Substitutions in a nanobody against a MoaD/ThiS family protein

Target, a MoaD/ThiS family protein from Chloroflexota: MQVQVKLGEPLWRAIGRRRVTLTWPDGAEVTVVDVLARLAAEDPAFEAAYSGESLSSPAPYRLFVDSIPVETACLPPGPVLVDGQTLFILLPAIGG

Starting nanobody (VHH, 125 residues): QVQLQESGGGLVQAGGSLRLSCAASGRTDSDNAMGWFRKAPGKEREFVAAIFLHLGFAYYADSVKGRFAFSRDNAKNTVYLQMNSLKPEDTAVYYCVATVDPKLTNRRPEYYDYWGQGTQVTVSS

Co-folded model of the target and the binder:
Amino acid sequence: MQVQVKLGEPLWRAIGRRRVTLTWPDGAEVTVVDVLARLAAEDPAFEAAYSGESLSSPAPYRLFVDSIPVETACLPPGPVLVDGQTLFILLPAIGG
Amino acid sequence: QVQLQESGGGLVQAGGSLRLSCAASGRTDSDNAMGWFRKAPGKEREFVAAIFLHLGFAYYADSVKGRFAFSRDNAKNTVYLQMNSLKPEDTAVYYCVATVDPKLTNRRPEYYDYWGQGTQVTVSS
């Protein structure tokens, strides 16, 4: 089971990668929180940047599974991902 | 090598509360998650709750959501499970579990490397 993560500009600059591919054993039930927690466990720079410490001010990240927005009120755990889906972690555009 | 020690089980009447504790040792350098499973007689082990030690997300089985709550004491390397509004159906042996592998994030028991010995919770009607 494989999931891609695509990181928006502030995050990818902090960790030096625009994309991360994560693999789980077959049959694993992988939620959005599982992906976030694994990224944080494997990369201290991601943990710091996602919690907002490495930016000049905390900014709300928007999460998408493919094209479907993930509401932060549904975390934990968020939606379950299927094999080959992409979690996007993006900073919303400010002022048009 | 992670060692887990549970405490806080016992007998309680329906509607009552108990607080389980799980002290972990030897887990300071690559911890990923801690949680609780339970086993009732004649049933398979059932996921109860877990917390990810990075970012601090906690989540619960539907059967306990709203009644059970996690907390942590980082200074003592201990997690707690506050169990409120207990029902006879909550009667089981409760096991503290842990994993250090960030790839083992599923709620299945085979994905947890470390298990405590269990603490009995009995809820009388």

The site covered a helical stretch of the target from Val33 to Tyr50, the strand and loop from Trp24 to Thr31, and a loop at Leu75 to Pro77. In the starting design, the binder's CDR2 lay across the helical surface and target Pro76, while CDR3 reached target Arg38, Glu42 and the loop around Glu29. Numbering is sequential along each chain, with no antibody scheme. All structures and effects on binding here are computed estimates, presumably reasonable but never measured.

1. The first candidate combined F52Y and T105V and was predicted to be beneficial. Binder Phe52 had rested against target Val33, Asp34 and Ala37. Tyrosine kept those contacts and added a hydrogen bond to Asp34, while binder Val105 largely gave up threonine's contact with that aspartate. The new hydroxyl was a plausible source of the gain, although the substitutions were not separated. Both were carried forward in the parent sequence, meaning the best design so far.

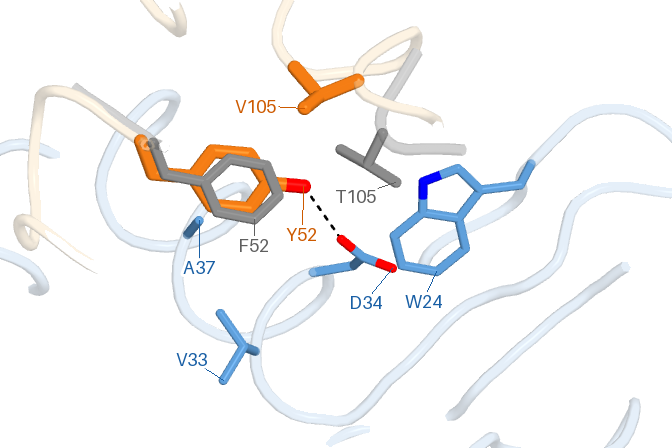
F52Y and T105V with target Trp24, Val33, Asp34 and Ala37, showing old side chains in gray, new ones in orange and target residues in blue. Each close-up shows one of several predicted models, with close polar atoms joined by dashes; the description keeps to bonds found in a majority of the models.

2. With Y52F and A58V, predicted affinity decreased. Binder Phe52 still met target Val33 and Ala37 but no longer engaged Asp34, and position 58 only grazed target Pro76 with either side chain. Binder Arg107 also lost its salt bridge to target Asp34 and its hydrogen bond to the Glu29 backbone. This was consistent with a useful role for the tyrosine hydroxyl, and the parent sequence was kept.

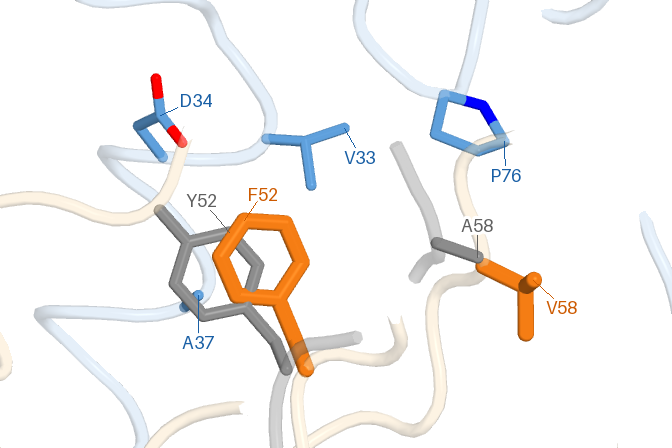
Y52F and A58V beside target Val33, Asp34, Ala37 and Pro76.

3. Y59I with K103A was predicted to be neutral. Binder Tyr59 had hydrogen-bonded to target Thr31 and Asp34 and lain against Val33, Asp34, Pro76 and Pro77, whereas isoleucine kept only Pro77. Binder Ala103 exchanged lysine's contact with target Arg38 for a backbone hydrogen bond to Trp24, and binder Leu104 settled against target Pro25. Either the lost contacts were worth little or the new ones compensated. Neither substitution was retained.

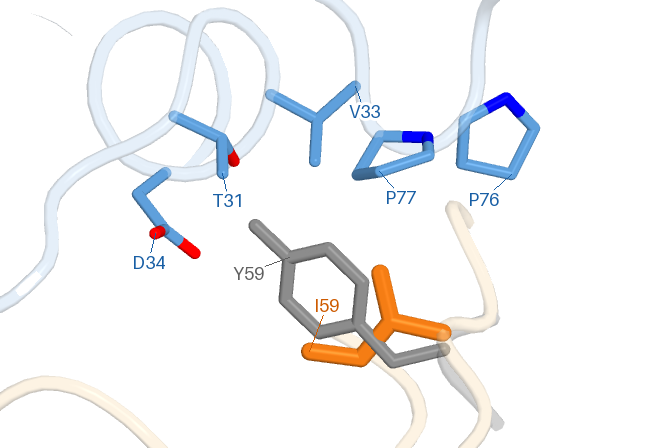
Y59I with target Thr31, Val33, Asp34, Pro76 and Pro77.

4. The pair Y59R and P102R was strongly disfavored by the calculation. In the parent sequence, binder Tyr59 spanned target Asp34 and the proline loop, and binder Pro102 sat against target Arg38, Ala41 and Glu42. The candidate could not be placed reliably, so its contacts were unknown. Losing proline's backbone constraint, or bringing positive charge near target Arg38, may have contributed. The pair was dropped.

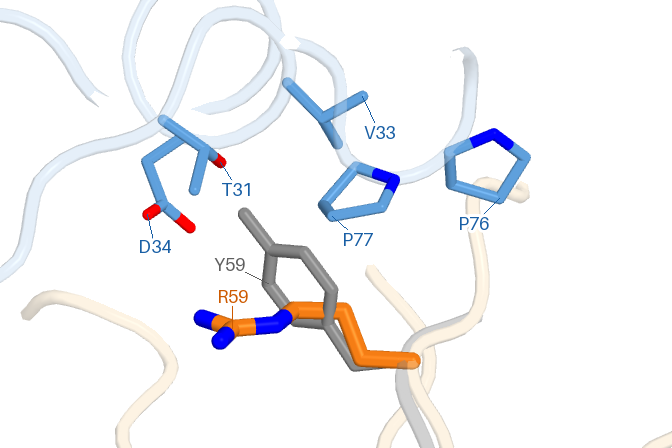
Y59R near target Thr31, Val33, Asp34, Pro76 and Pro77.

5. F57W and K103E together were expected to reduce affinity sharply. Binder Phe57 had covered target Val33, Leu36 and Pro76, and binder Lys103 had lain along target Arg38. No dependable binding geometry emerged. Tryptophan may have been too bulky for that patch, or glutamate may have been repelled by target Glu42, but the two effects could not be told apart. The parent sequence stood.

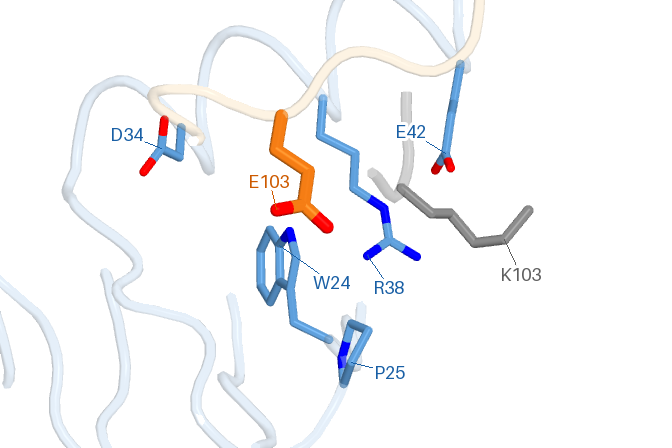
K103E, overlaid on the earlier design's pose, with target Trp24, Pro25, Asp34, Arg38 and Glu42.

6. The next candidate carried Y52F, L55A, L104V and Y111H, and predicted affinity decreased greatly. Its placement was uncertain, leaving only the old contacts as a guide. Binder Tyr52 had hydrogen-bonded to target Asp34, and binder Leu55 had nestled among target Leu36, Ala40 and Tyr50. Binder Leu104 and Tyr111 had merely brushed target Pro25. Removing both the hydroxyl and the nonpolar bulk at 55 seemed the likeliest cause. Nothing was carried forward.

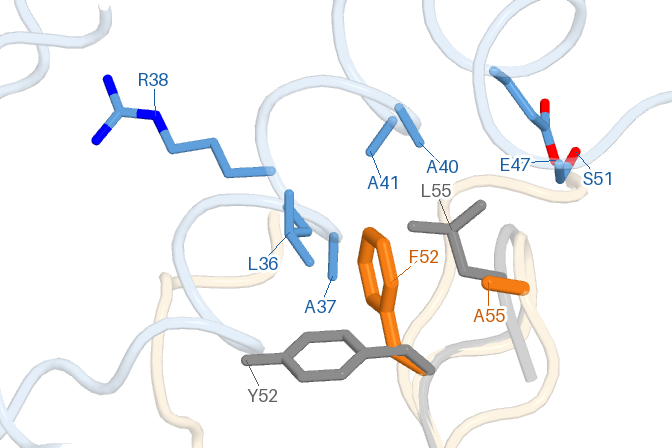
L55A and Y52F, overlaid on the earlier design's pose, with target Leu36, Ala37, Arg38, Ala40, Ala41 and Glu47.

7. H54R, F57L, A58I and T99N were predicted to be deleterious as a set. Binder Arg54 replaced histidine's hydrogen bond to target Glu47 with a salt bridge but lost contact with Ala40. Binder Leu57 reached only target Val33, Ile58 hardly met the target, and position 99 made no consistent contact before or after. Binder Arg107 also lost its bonds to target Glu29 and Asp34. Thinner packing may have outweighed the new charge pair, and the set was discarded.

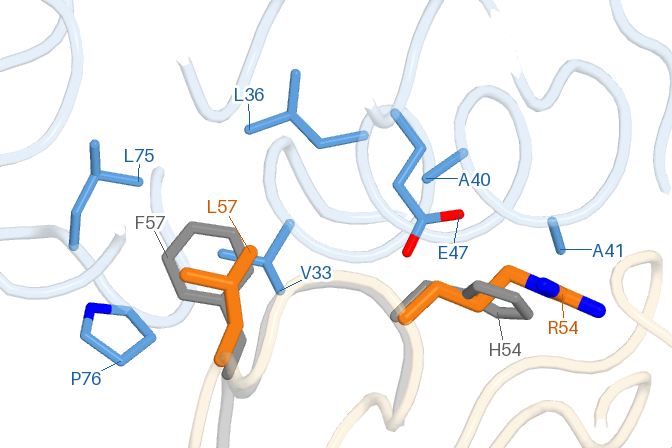
H54R and F57L with target Val33, Leu36, Ala40, Ala41, Glu47 and Pro76.

8. F57L with N106V was favored by the calculation. Binder Leu57 kept only target Pro76, but Val106 made a backbone hydrogen bond to target Asp34, where asparagine had made no lasting contact. Binder Leu55 shifted from target Ala40 to Ala37, binder Lys103 met target Trp24 and neared the charge of Arg38, and binder Arg107 lost its bonds to target Glu29 and Asp34. Since valine's side chain cannot hydrogen-bond, it may have acted through the shape of CDR3. Both substitutions entered the parent sequence.

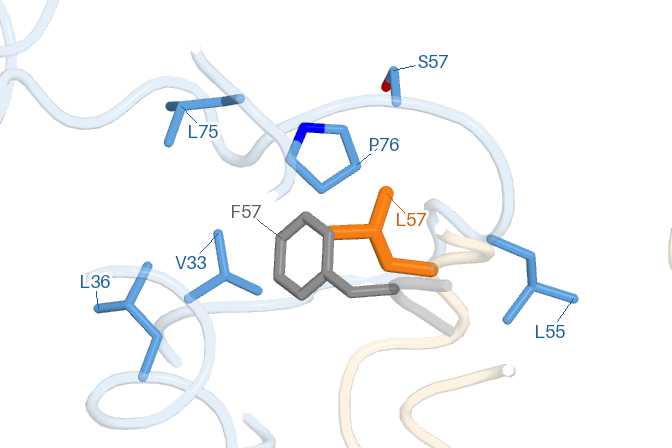
F57L among target Val33, Leu36, Leu75 and Pro76.

9. L55W plus P102L was predicted to be strongly deleterious. Binder Leu55 had fitted against target Leu36 and Ala37, and binder Pro102 against target Ala41 and Glu42. The calculation gave no trustworthy arrangement for the replacements. Alanines let a partner approach a helix closely, so larger side chains may have lacked room, and losing proline may also have loosened CDR3. The parent sequence was unchanged.

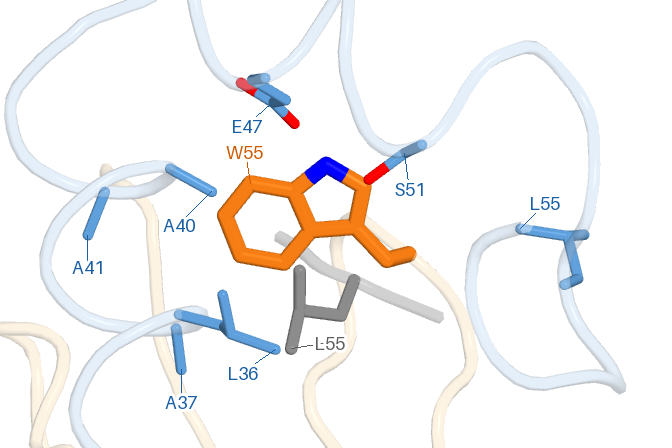
L55W, overlaid on the earlier design's pose, with target Leu36, Ala37, Ala40, Ala41 and Glu47.

10. With L57F, A58I, T99L and V105T, predicted affinity increased. Binder Phe57 spread from target Pro76 onto Val33, Leu36 and Leu75. Binder Thr105 met target Glu29 and Asp34 as well as Val30, valine's only partner. Binder Ile58 stayed marginal and Leu99 had no stable target contact. Elsewhere, binder Leu55 returned to target Ala40, and binder Arg108 hydrogen-bonded to the target Gly27 backbone. An aromatic ring plausibly suited the nonpolar patch, and threonine the acidic edge, though neither was tested alone. This became the parent sequence.

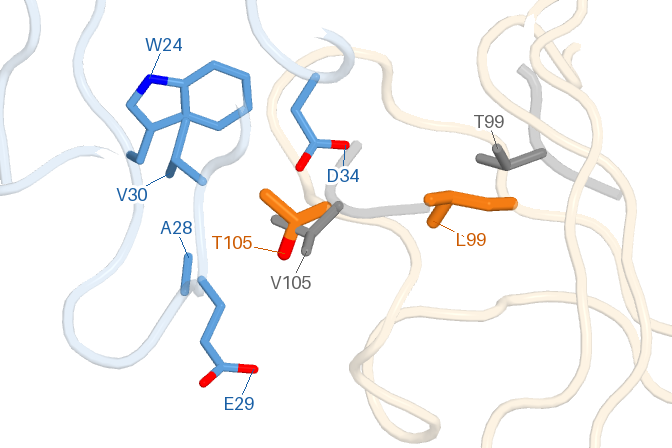
V105T and T99L with target Trp24, Ala28, Glu29, Val30 and Asp34.

11. H54R and K103A were disfavored by the calculation. Binder Arg54 kept histidine's contacts with target Ala40, Ala41 and Glu47 and formed a salt bridge to the glutamate. Binder Ala103 still touched target Arg38, without lysine's like charge. Both changes looked helpful electrostatically, so the contacts did not explain the result. Because K103A had appeared in a neutral candidate, suspicion fell more on H54R. Neither was kept.

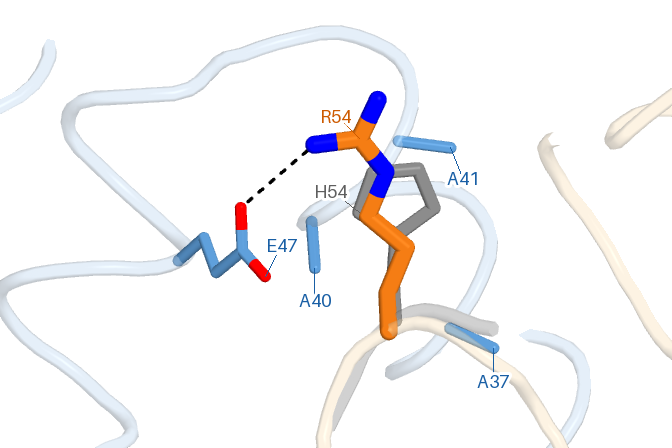
H54R beside target Ala37, Ala40, Ala41 and Glu47.

12. Y59I and R107Q left predicted affinity about the same. Binder Ile59 touched target Pro76 and Pro77, where tyrosine in this parent sequence reached only Pro77. Binder Gln107 gave up arginine's salt bridge to target Glu29, and binder Phe57 slipped off target Leu75. The salt bridge may have been worth little, as is common when water competes for the charges, or the new packing offset its loss. The parent sequence stayed in place.

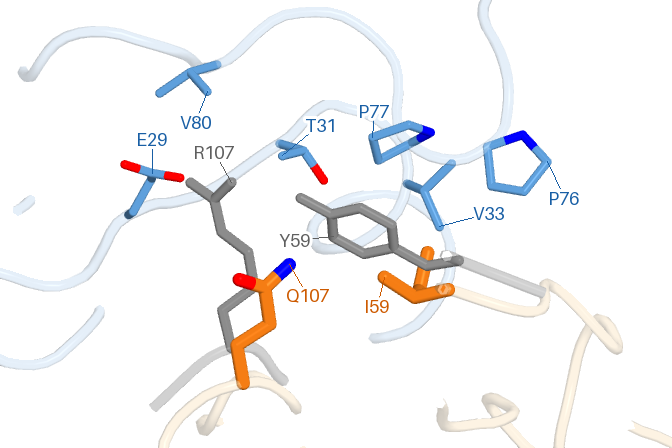
Y59I and R107Q with target Glu29, Thr31, Val33, Pro76 and Pro77.

13. Combining K103E with R107H was expected to reduce affinity greatly. Binder Glu103 gained a salt bridge to target Arg38 but also came close to the negative charge of Glu42. Binder His107 lost the salt bridge to target Glu29, and binder Phe57 withdrew from target Leu75 and Pro76. Since losing Arg107 had been tolerated in candidate 12, and both K103E candidates fared very poorly, added negative charge at this acidic site was the likelier problem. The candidate was set aside.

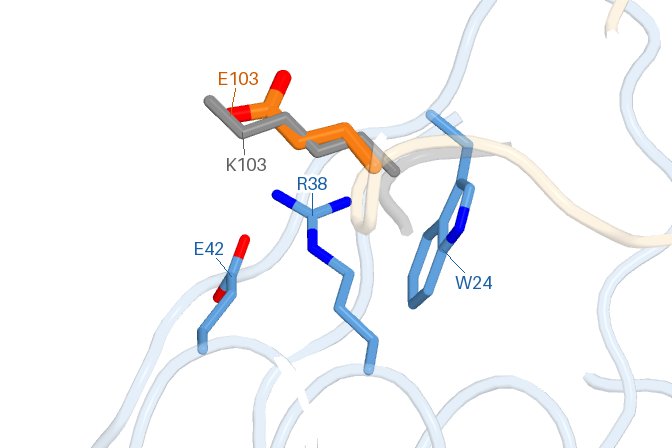
K103E with target Trp24, Arg38 and Glu42.

14. Y52M with Y59L was predicted to be deleterious. Binder Met52 preserved the packing against target Val33, Asp34 and Ala37 but could not donate a hydrogen bond to Asp34. Binder Leu59 met target Val33 and Pro76 in place of Pro77, and binder Arg107 lost its salt bridge to target Glu29. An aliphatic residue at 59 had been tolerated before, which pointed toward the loss of Tyr52. The parent sequence was retained.

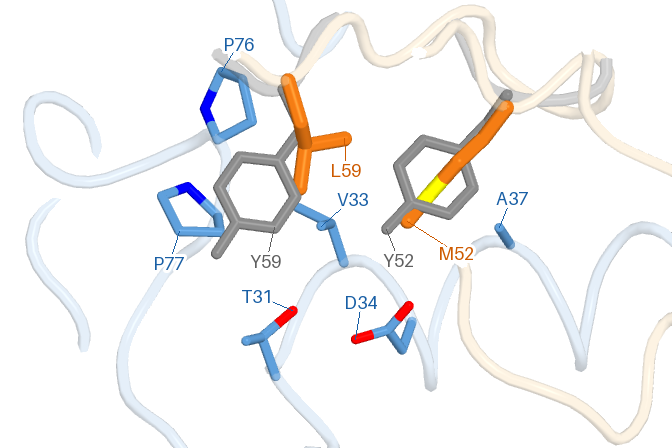
Y52M and Y59L near target Thr31, Val33, Asp34, Ala37, Pro76 and Pro77.

15. For Y52K and Y111W, predicted affinity decreased steeply. Binder Lys52 touched only target Ala37 and formed no salt bridge with Asp34. Binder Trp111 gained packing against target Pro25 and Ala28, which tyrosine had only skimmed, and binder Tyr59 picked up a hydrogen bond to target Asp34. These gains apparently could not repay the cost of replacing a packed ring with an unpaired charge. Neither substitution was adopted.

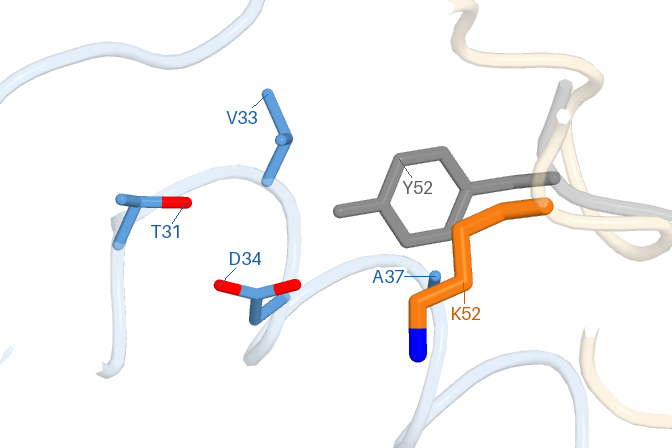
Y52K with target Thr31, Val33, Asp34 and Ala37.

16. H54K and L104F were expected to reduce affinity. Binder Lys54 stayed against target Ala40, Ala41 and Glu47 but made neither a hydrogen bond nor a salt bridge there. Binder Phe104 met target Pro25, as leucine had, while neighboring binder Thr105 lost target Glu29 and Val30. Either the missing hydrogen bond or a disturbed CDR3 could have been responsible, and the parent sequence remained.

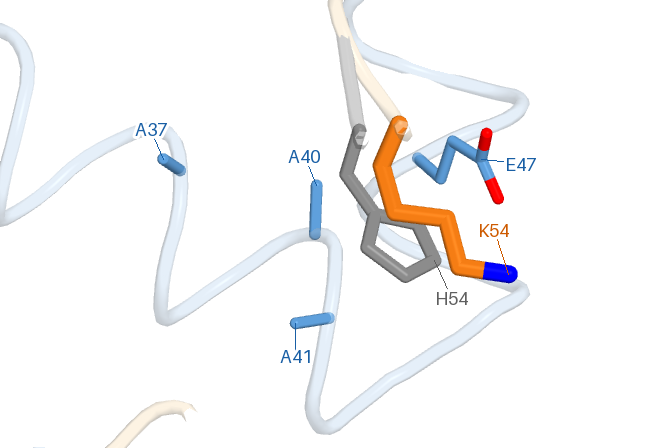
H54K beside target Ala37, Ala40, Ala41 and Glu47.

17. H54F paired with K103Q was disfavored by the calculation. Binder Phe54 reproduced histidine's packing against target Ala40, Ala41 and Glu47 without the hydrogen bond. Binder Gln103 kept contact with target Arg38 and removed the like charge. Together with the arginine and lysine candidates, this suggested that position 54 benefited from a compact ring and a hydrogen-bond donor in one side chain. The pair was not carried forward.

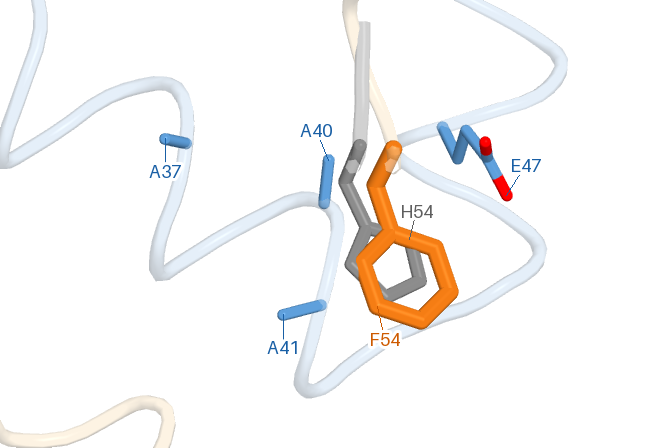
H54F beside target Ala37, Ala40, Ala41 and Glu47.

The best design overall was candidate 10: QVQLQESGGGLVQAGGSLRLSCAASGRTDSDNAMGWFRKAPGKEREFVAAIYLHLGFIYYADSVKGRFAFSRDNAKNTVYLQMNSLKPEDTAVYYCVALVDPKLTVRRPEYYDYWGQGTQVTVSS

It differed from the start by F52Y, A58I, T99L and N106V. The calculation strongly favored it over the starting nanobody and modelled its interface with confidence.

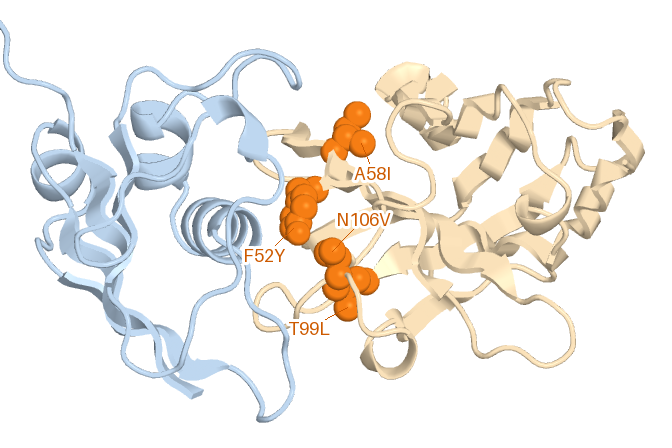
The whole final complex, with the target in pale blue, the binder in pale orange and side chains that differ from the start as orange spheres.

For this target, the predictions favored a closely fitted CDR2. Binder position 52 did best as tyrosine, covering target Val33 and Ala37 while hydrogen-bonding to Asp34, and position 54 as histidine, lying on target Ala40 and Ala41 and bonding to Glu47. A medium-sized aliphatic residue at binder position 55 (leucine) and an aromatic ring at 57 (phenylalanine) covered the nonpolar surface around target Leu36, Tyr50 and Pro76.

In CDR3, the favored design had Pro102 against the target helix and a small polar Thr105, followed by Val106, near target Asp34. Binder positions 59 and 107 were more forgiving, accepting isoleucine and glutamine with no predicted change. The predictions argued against glutamate at 103, lysine at 52, replacing His54 or Pro102, shrinking Leu55 to alanine, and tryptophan at 55 or 57, although each of these was inferred from grouped substitutions. New salt bridges were a poor guide to predicted affinity, which more often followed snug packing with well-placed hydrogen bonds.